# A minibinder at the surface of cobalt-precorrin 5A hydrolase

A threonine, offering both a hydroxyl for hydrogen bonding and a methyl for packing, sits among alanines on a short helix of cobalt-precorrin 5A hydrolase from Nocardiaceae. That helix, with nearby loops and strands, forms the site for a 75-residue minibinder. Every structure and outcome here is a model's prediction, plausible but untested by experiment.

Target sequence (possibly a single domain): MRKAPGVGKVPEGIWVGVGIRPEASADEIEAALGILDGTDEVLGIATLDRRVDHPALVEVARRRSVPIRGFAATDLAAVAVPTPSERVRDAVGSPAVAEAAAILAAGGGPLVVPKRSYRSVTVAAARKVS

Starting binder: MREFRRFVRSLFRQMRRNFGEEIYFEVVRREGRKLRRLIRKYRREYLREGRLSRRLRRRFADDFFEIVFDVVDFN

A model of the two together, with the target as the first chain:
């Protein structure tokens, strides 16, 4: 199979951001990640730095052979996230942990999966651009 | 004590600025007790150290914004 000569840009994959409560289980995290099935390659999982050692999250990352990146809550709080519904003025302009962490890990790349919550887990994804 | 109170006000101001008024009032309404407990915790640390060190400020801010994110993420 011959790949088309692109303009030098290859899809970089996505970073998945997660927000989790202490009681989150690995099954809950996997179920929430199911939203992302059929997306680009997952480069890693991003979250609050105090959650990087959460046993369920460590297990999910191990199963998927991806790294975990943590970010301080103050850094996440400073991220500006334009949401798809922002122009209808019913959207809150504040990012969730999942959205902010995905964007930071992706190097500021676009949010391609907005926040989705499932029980004790929230997920989002951003495309790596740098 | 003036240094400590000024820092607390700056955290609430930052929350209002970064998350907007709706989230600000919702956090205050829903998590006021937890926020007061957090402030008392860090007031004790401040008094124990005798100053509000950079390390103490960072930990306090991180704890503060984790409370904010509980409202944002799971609402």
């Amino acid at each position: 199979m011959r790949k088309a000569p692109g303009v030098g840009k290859v899809p970089e994959g996505i970073w998945v951001g997660v927000g989790i409560r202490p009681e989150a289980s690995a099954d809950e995290i996997e179920a929430a990640l199911g939203i992302l099935d059929g997306t680009d390659e997952v480069l890693g999982i991003a979250t609050l730095d105090r959650r990087v050692d959460h046993p369920a999250l460590v297990e999910v990352a191990r199963r998927r052979s991806v790294p975990i990146r943590g970010f301080a809550a103050t850094d996440l709080a400073a991220v500006a996230v334009p949401t798809p519904s922002e122009r209808v003025r019913d959207a809150v302009g504040s990012p969730a942990v999942a959205e902010a962490a995905a964007i930071l890990a992706a190097g500021g790349g676009p949010l391609v999966v907005p926040k989705r919550s499932y029980r004790s887990v929230t997920v989002a994804a951003a495309r790596k651009v740098s | 004590m003036r240094e400590f109170r000024r820092f607390v006000r700056s955290l609430f101001r930052q929350m209002r600025r970064n998350f907007g008024e709706e989230i600000y009032f919702e956090v205050v309404r829903r998590e006021g007790r937890k926020l007061r407990r957090l402030i008392r915790k860090y007031r004790r640390e401040y008094l124990r150290e005798g100053r509000l060190s950079r390390r103490l400020r960072r930990r306090f801010a991180d704890d503060f914004f984790e409370i904010v994110f509980d409202v944002v993420d799971f609402n």

The threonine is target T74. The starting binder's helix 3 runs past it toward target V97, while helix 1 reaches target A77. Each mutant is made from, and compared with, the template: the best design so far.

## Helix 1 and the region around target T74

How does F19Y/A61H/E66N compare with the starting binder?

Result: The modelled interface improves, and this mutant becomes the template. In helix 1, Y19 packs on target S94, whereas F19 lay on target A77. In helix 3, H61 packs and hydrogen-bonds with target T74, which alanine hardly reached. N66 trades a salt bridge with target R50 for a hydrogen bond and adds packing on target A73. Binder R58 also gains a salt bridge with target D75, while binder D62 loses a hydrogen bond to T74. No single mutation can claim the gain.

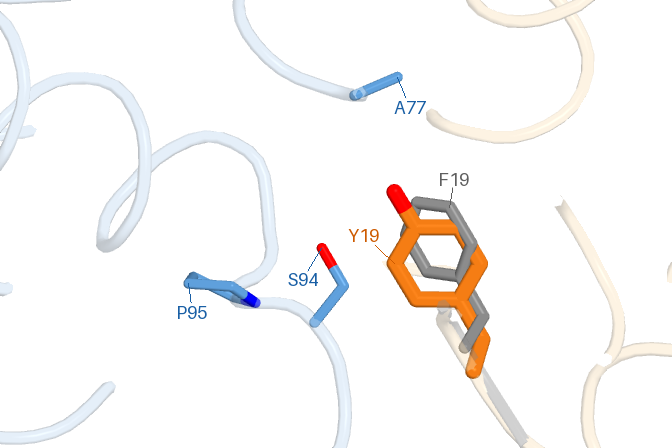
F19Y near target A77, S94 and P95, with the old binder laid onto the new pose; the old side chain is gray, the new one orange and target residues blue. Throughout, dashed lines are the polar contacts of just the one model drawn; the discussion ignores those that don't recur across predictions.

What does R16T/Y19H/F74H do?

Result: It scores far below the template, and the model cannot place it reliably. Binder R16 had no lasting target contact, but Y19 lay on target S94 and F74 on target G19, I20 and R21. Smaller, more polar histidines may cover these surfaces poorly, though the effects cannot be separated.

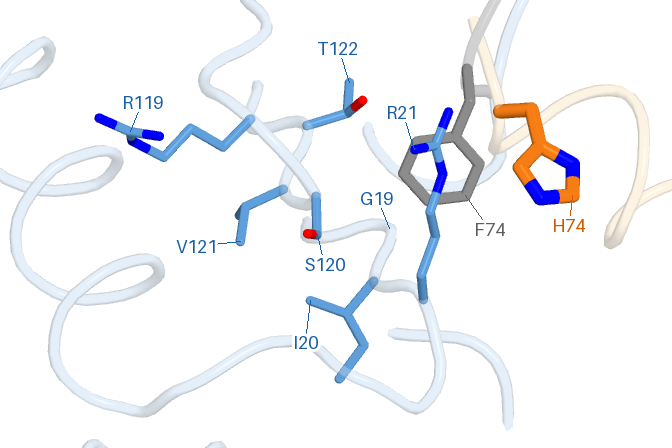
F74H beside target G19, I20, R21 and S120.

What follows from D62N, in helix 3?

Result: This mutant comes out ahead in the prediction and is carried forward. Like aspartate, N62 packs on target T74 and hydrogen-bonds to the backbone of target A73 and T74, while binder Y19 loses its packing on target S94. These contacts do not explain the gain. Possibly a neutral amide sits more comfortably than a negative charge near target D75.

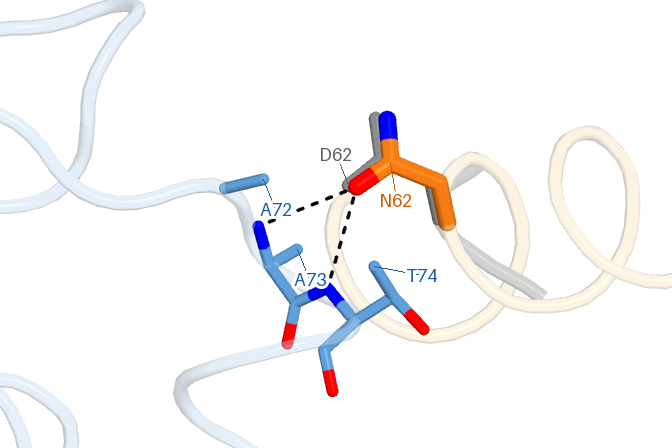
D62N beside target A72, A73 and T74.

## The target's S94 loop and neighboring helices

Where does E26R/D73E stand?

Result: It scores above the template and replaces it. Position 26, in helix 2, has no stable target contact before or after. Near the end of helix 3, E73 keeps aspartate's hydrogen bonds to the backbone of target V97 and A98. It now packs on target T122 and hydrogen-bonds to it through the side chain, and its backbone bonds to target K115. Binder Y19 regains target S94, although binder D70 loses a salt bridge with target R51. Glutamate's extra reach is a plausible cause, but E26R may contribute.

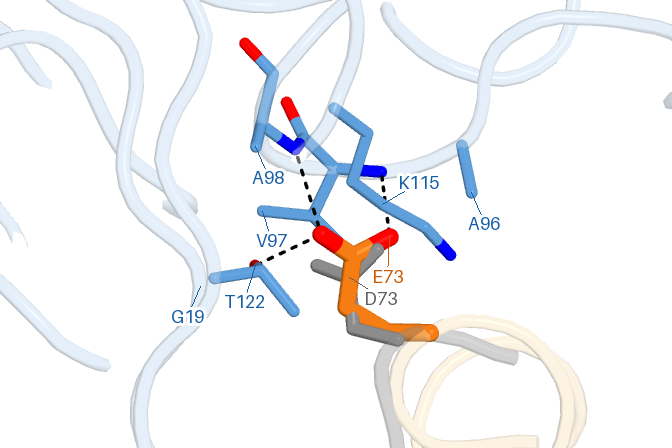
D73E among target V97, A98, K115 and T122.

How does N18E/Y19F/R58Y fare?

Result: It falls far behind in the prediction, with no dependable placement on the target. Binder N18 had hydrogen-bonded to target S94 and the backbone of target A77, and R58 had paired with target D75. Glutamate lacks asparagine's donor group, tyrosine cannot form that salt bridge, and Y19F removes a hydroxyl near S94. Any of these could matter.

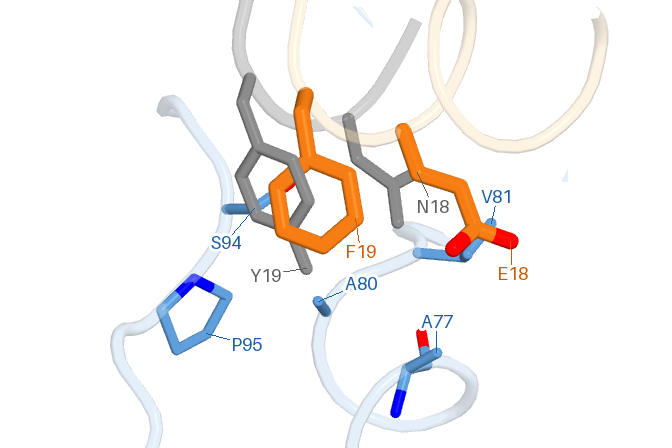
N18E and Y19F near target A77, S94 and P95.

What is the effect of F65I, in helix 3?

Result: The modelled interface deteriorates sharply. I65 packs on target A73 and A77 just as phenylalanine did, but binder N18 loses its bond to the A77 backbone and binder R58 stops packing on target T74. A broad ring may seat the helix over these small alanines in a way that a branched side chain cannot.

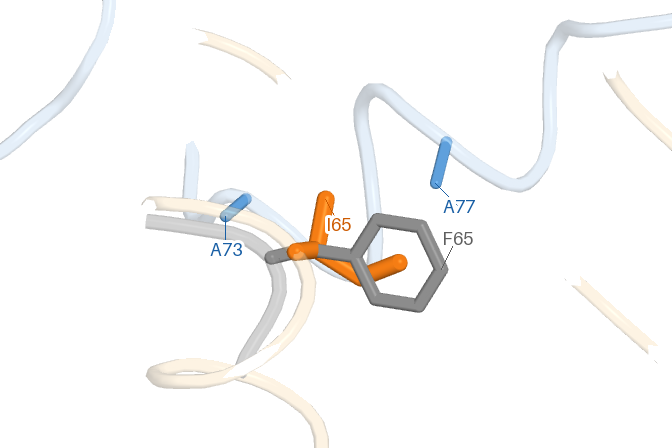
F65I against target A73 and A77.

What happens with E73A?

Result: The mutant is predicted to bind much worse. Alanine only grazes target G19, I20 and V97, and glutamate's hydrogen bonds to target V97, A98, K115 and T122 disappear. Even binder N18 loosens from target S94, suggesting that E73 helps hold the whole binder in position.

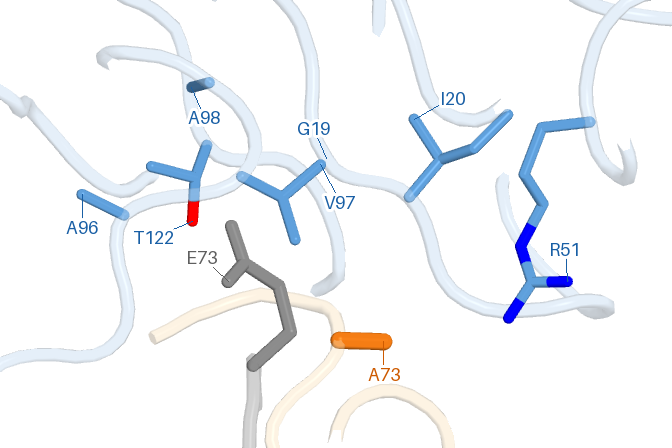
E73A near target G19, I20, V97, A98 and T122.

How does Q14F, in helix 1, compare?

Result: It scores well below the template. F14 packs on target A77, which glutamine only brushed, but binder N18 loses its bond to that residue's backbone and its packing on target S94. The ring may crowd out a more useful neighbor.

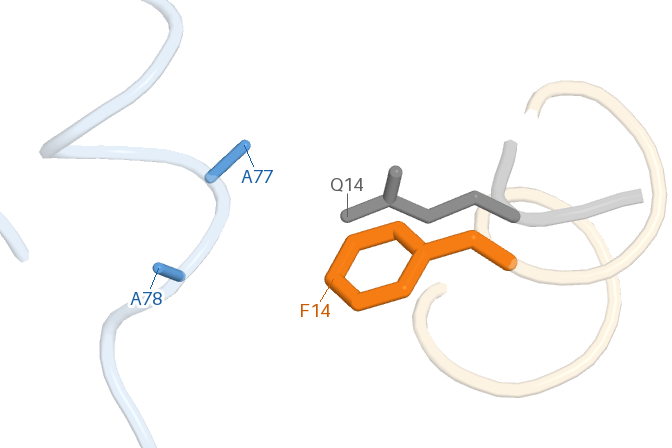
Q14F beside target A77 and A78.

## Along the binder's helix 3

What does the model make of F65L/V72F/E73D?

Result: The interface deteriorates greatly in the model, and the binder shifts. L65 packs on target A73 and T74, leaving A77. F72 lies on target S94 and P95, whereas valine lightly touched target A96 and K115. D73 forms a salt bridge with target R21 in place of the bonds to target V97 and A98, and binder N18 loses its hydrogen bonds. Aspartate reached V97 and A98 in earlier templates, so its length alone is unlikely to explain the shift.

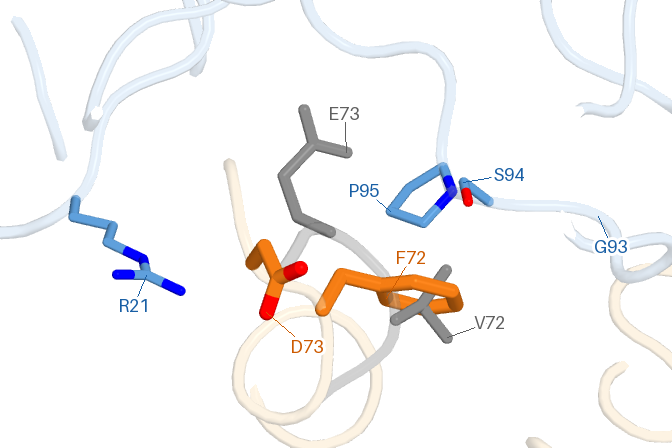
E73D and V72F near target R21, S94 and P95, with the old binder laid onto the new pose.

Where does N18S/N66W/F69M land?

Result: It lands far behind in the prediction, with its position on the target uncertain. Binder F69 had covered target A73, L76, A77, A96 and V97, a nonpolar patch that flexible methionine may fill less well. Serine also shortens the side chain at binder position 18, and tryptophan adds bulk where N66 met target R50. The cause remains unresolved.

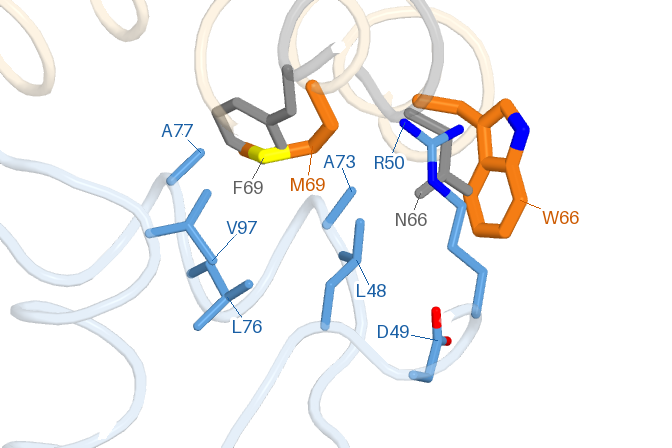
F69M and N66W near target R50, A73, L76, A77 and V97.

What comes of E73L?

Result: Binding is predicted to be far worse. Leucine packs on target G19 and V97, but glutamate's hydrogen bonds are gone, and binder N18 again loosens from target S94. Together with E73A, this suggests that the position needs a hydrogen-bond acceptor and that nonpolar bulk is no substitute.

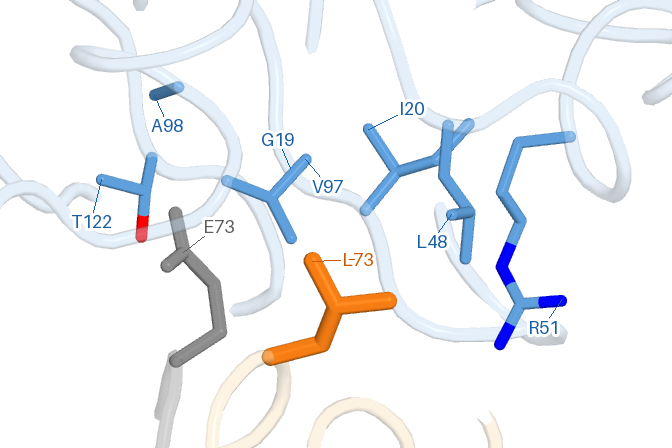
E73L near target G19, V97, A98 and T122.

How does H61Y/N66Y perform?

Result: This pair scores far below the template. Y61 still packs on target T74 but lacks histidine's hydrogen bond. Y66 packs on target L48 and R50, giving up target A73, and binder R58 loses both target T74 and D75. Either ring may be too large for helix 3 to settle as before.

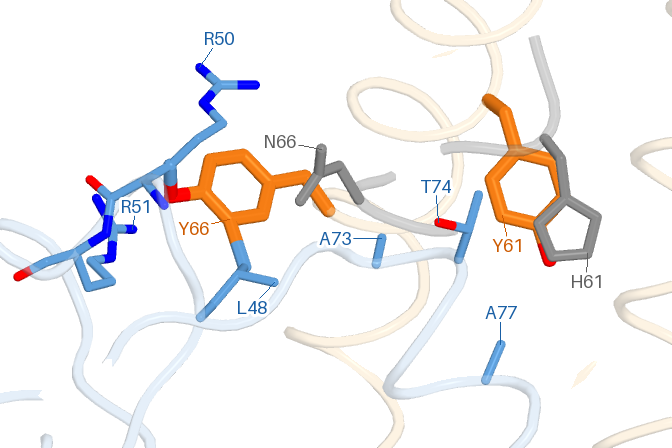
N66Y and H61Y near target L48, R50, A73 and T74.

What does F65R change?

Result: The mutant comes out far behind in the prediction, and no trustworthy arrangement emerges. Target A73 and A77, where phenylalanine rested, offer methyl groups and no countercharge for arginine. Since nonpolar isoleucine also fared poorly, the ring's shape probably matters as well as its hydrophobicity.

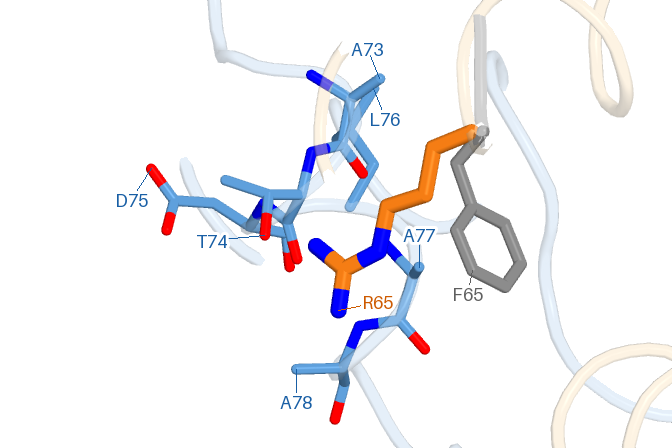
F65R near target A73, T74 and A77, with the mutant laid onto the template's pose.

What is the outcome of H61T/F74K?

Result: The modelled interface deteriorates markedly as the binder moves. T61 packs on target T74 without histidine's hydrogen bond. Binder F74 had spread across target G19, I20, R21, S120, V121 and T122, whereas K74 just skims R21, a like charge. Binder E73 gains a salt bridge with target R51. Losing the ring may be the larger cost, but neither mutation is tested alone.

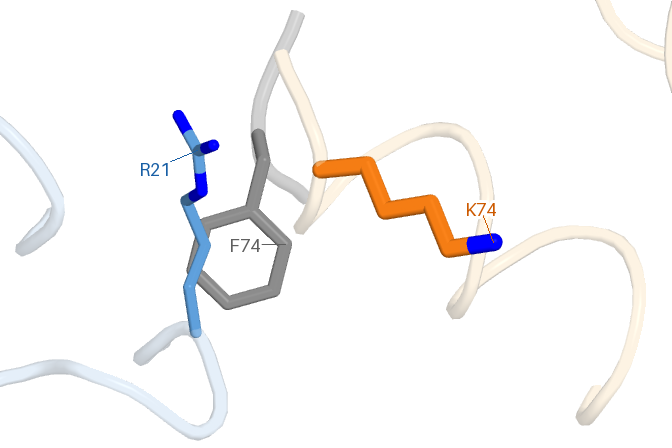
F74K near target R21, with the old binder laid onto the new pose.

How does N66I measure up?

Result: It is predicted to bind substantially worse. Isoleucine packs on target R50 but loses asparagine's contact with target A73. Farther along, binder E73 bonds to the backbone of target I20 and releases that of target V97. A branched, nonpolar side chain here may nudge the helix out of place.

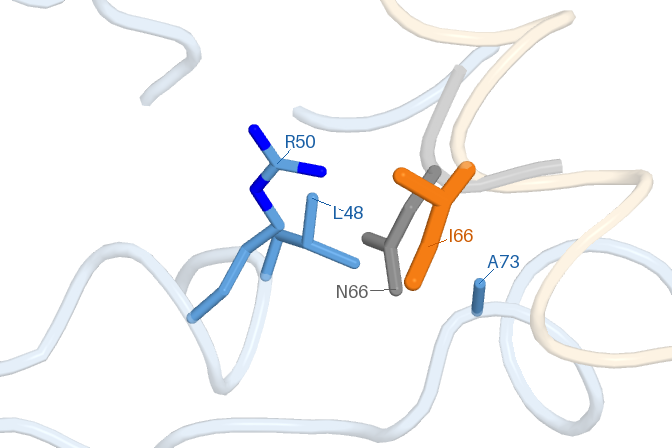
N66I beside target L48, R50 and A73.

What happens with R58T/E73L?

Result: It scores far below the template and cannot be positioned with confidence. Threonine cannot reproduce binder R58's salt bridge with target D75, and leucine cannot make binder E73's side-chain hydrogen bonds. E73L is already very costly alone, so the share due to R58T is unknown.

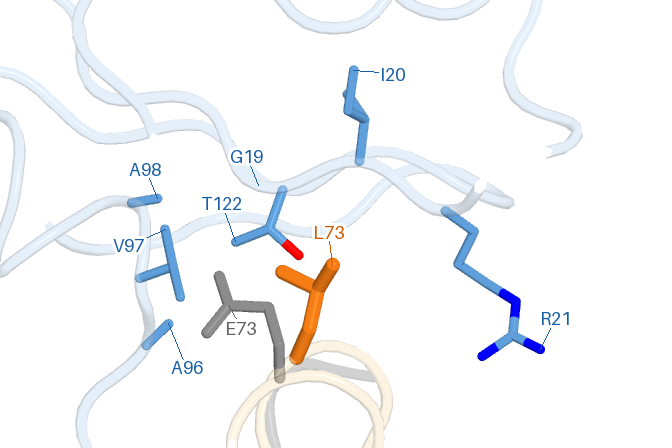
E73L among target G19, V97, A98 and T122.

## The whole interface

The best design carries F19Y/E26R/A61H/D62N/E66N/D73E. It scores far above the starting binder, and its interface is predicted with confidence.

Final binder: MREFRRFVRSLFRQMRRNYGEEIYFRVVRREGRKLRRLIRKYRREYLREGRLSRRLRRRFHNDFFNIVFDVVEFN

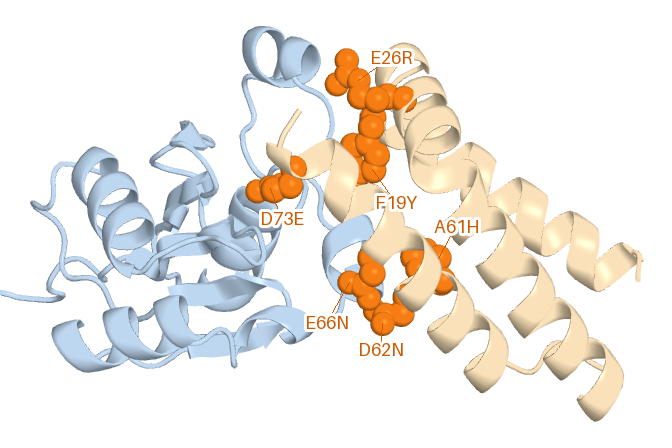
The final complex, with the target pale blue, the binder pale orange and side chains that differ from the start as orange spheres.

The predictions favor aromatic packing flanked by polar anchors. Binder F65 covers target A73 and A77, F69 fills the patch around target L76 and V97, and F74 lies across target G19 to R21 and S120 to T122. Of these rings, only F65 is tested alone.

Binder position 73 favors an acid, here glutamate, that accepts hydrogen bonds from the backbone of target V97 and A98. Position 62 prefers asparagine to aspartate beside target T74, and position 66 prefers asparagine to isoleucine beside target R50. With less direct evidence, the models also support binder N18 and Y19 at target S94, H61 at target T74, and R58 opposite target D75.

The predictions argue against alanine or leucine at binder position 73, isoleucine or arginine at 65, and phenylalanine at 14. New packing or a new salt bridge is not enough in these models when the surrounding hydrogen bonds give way.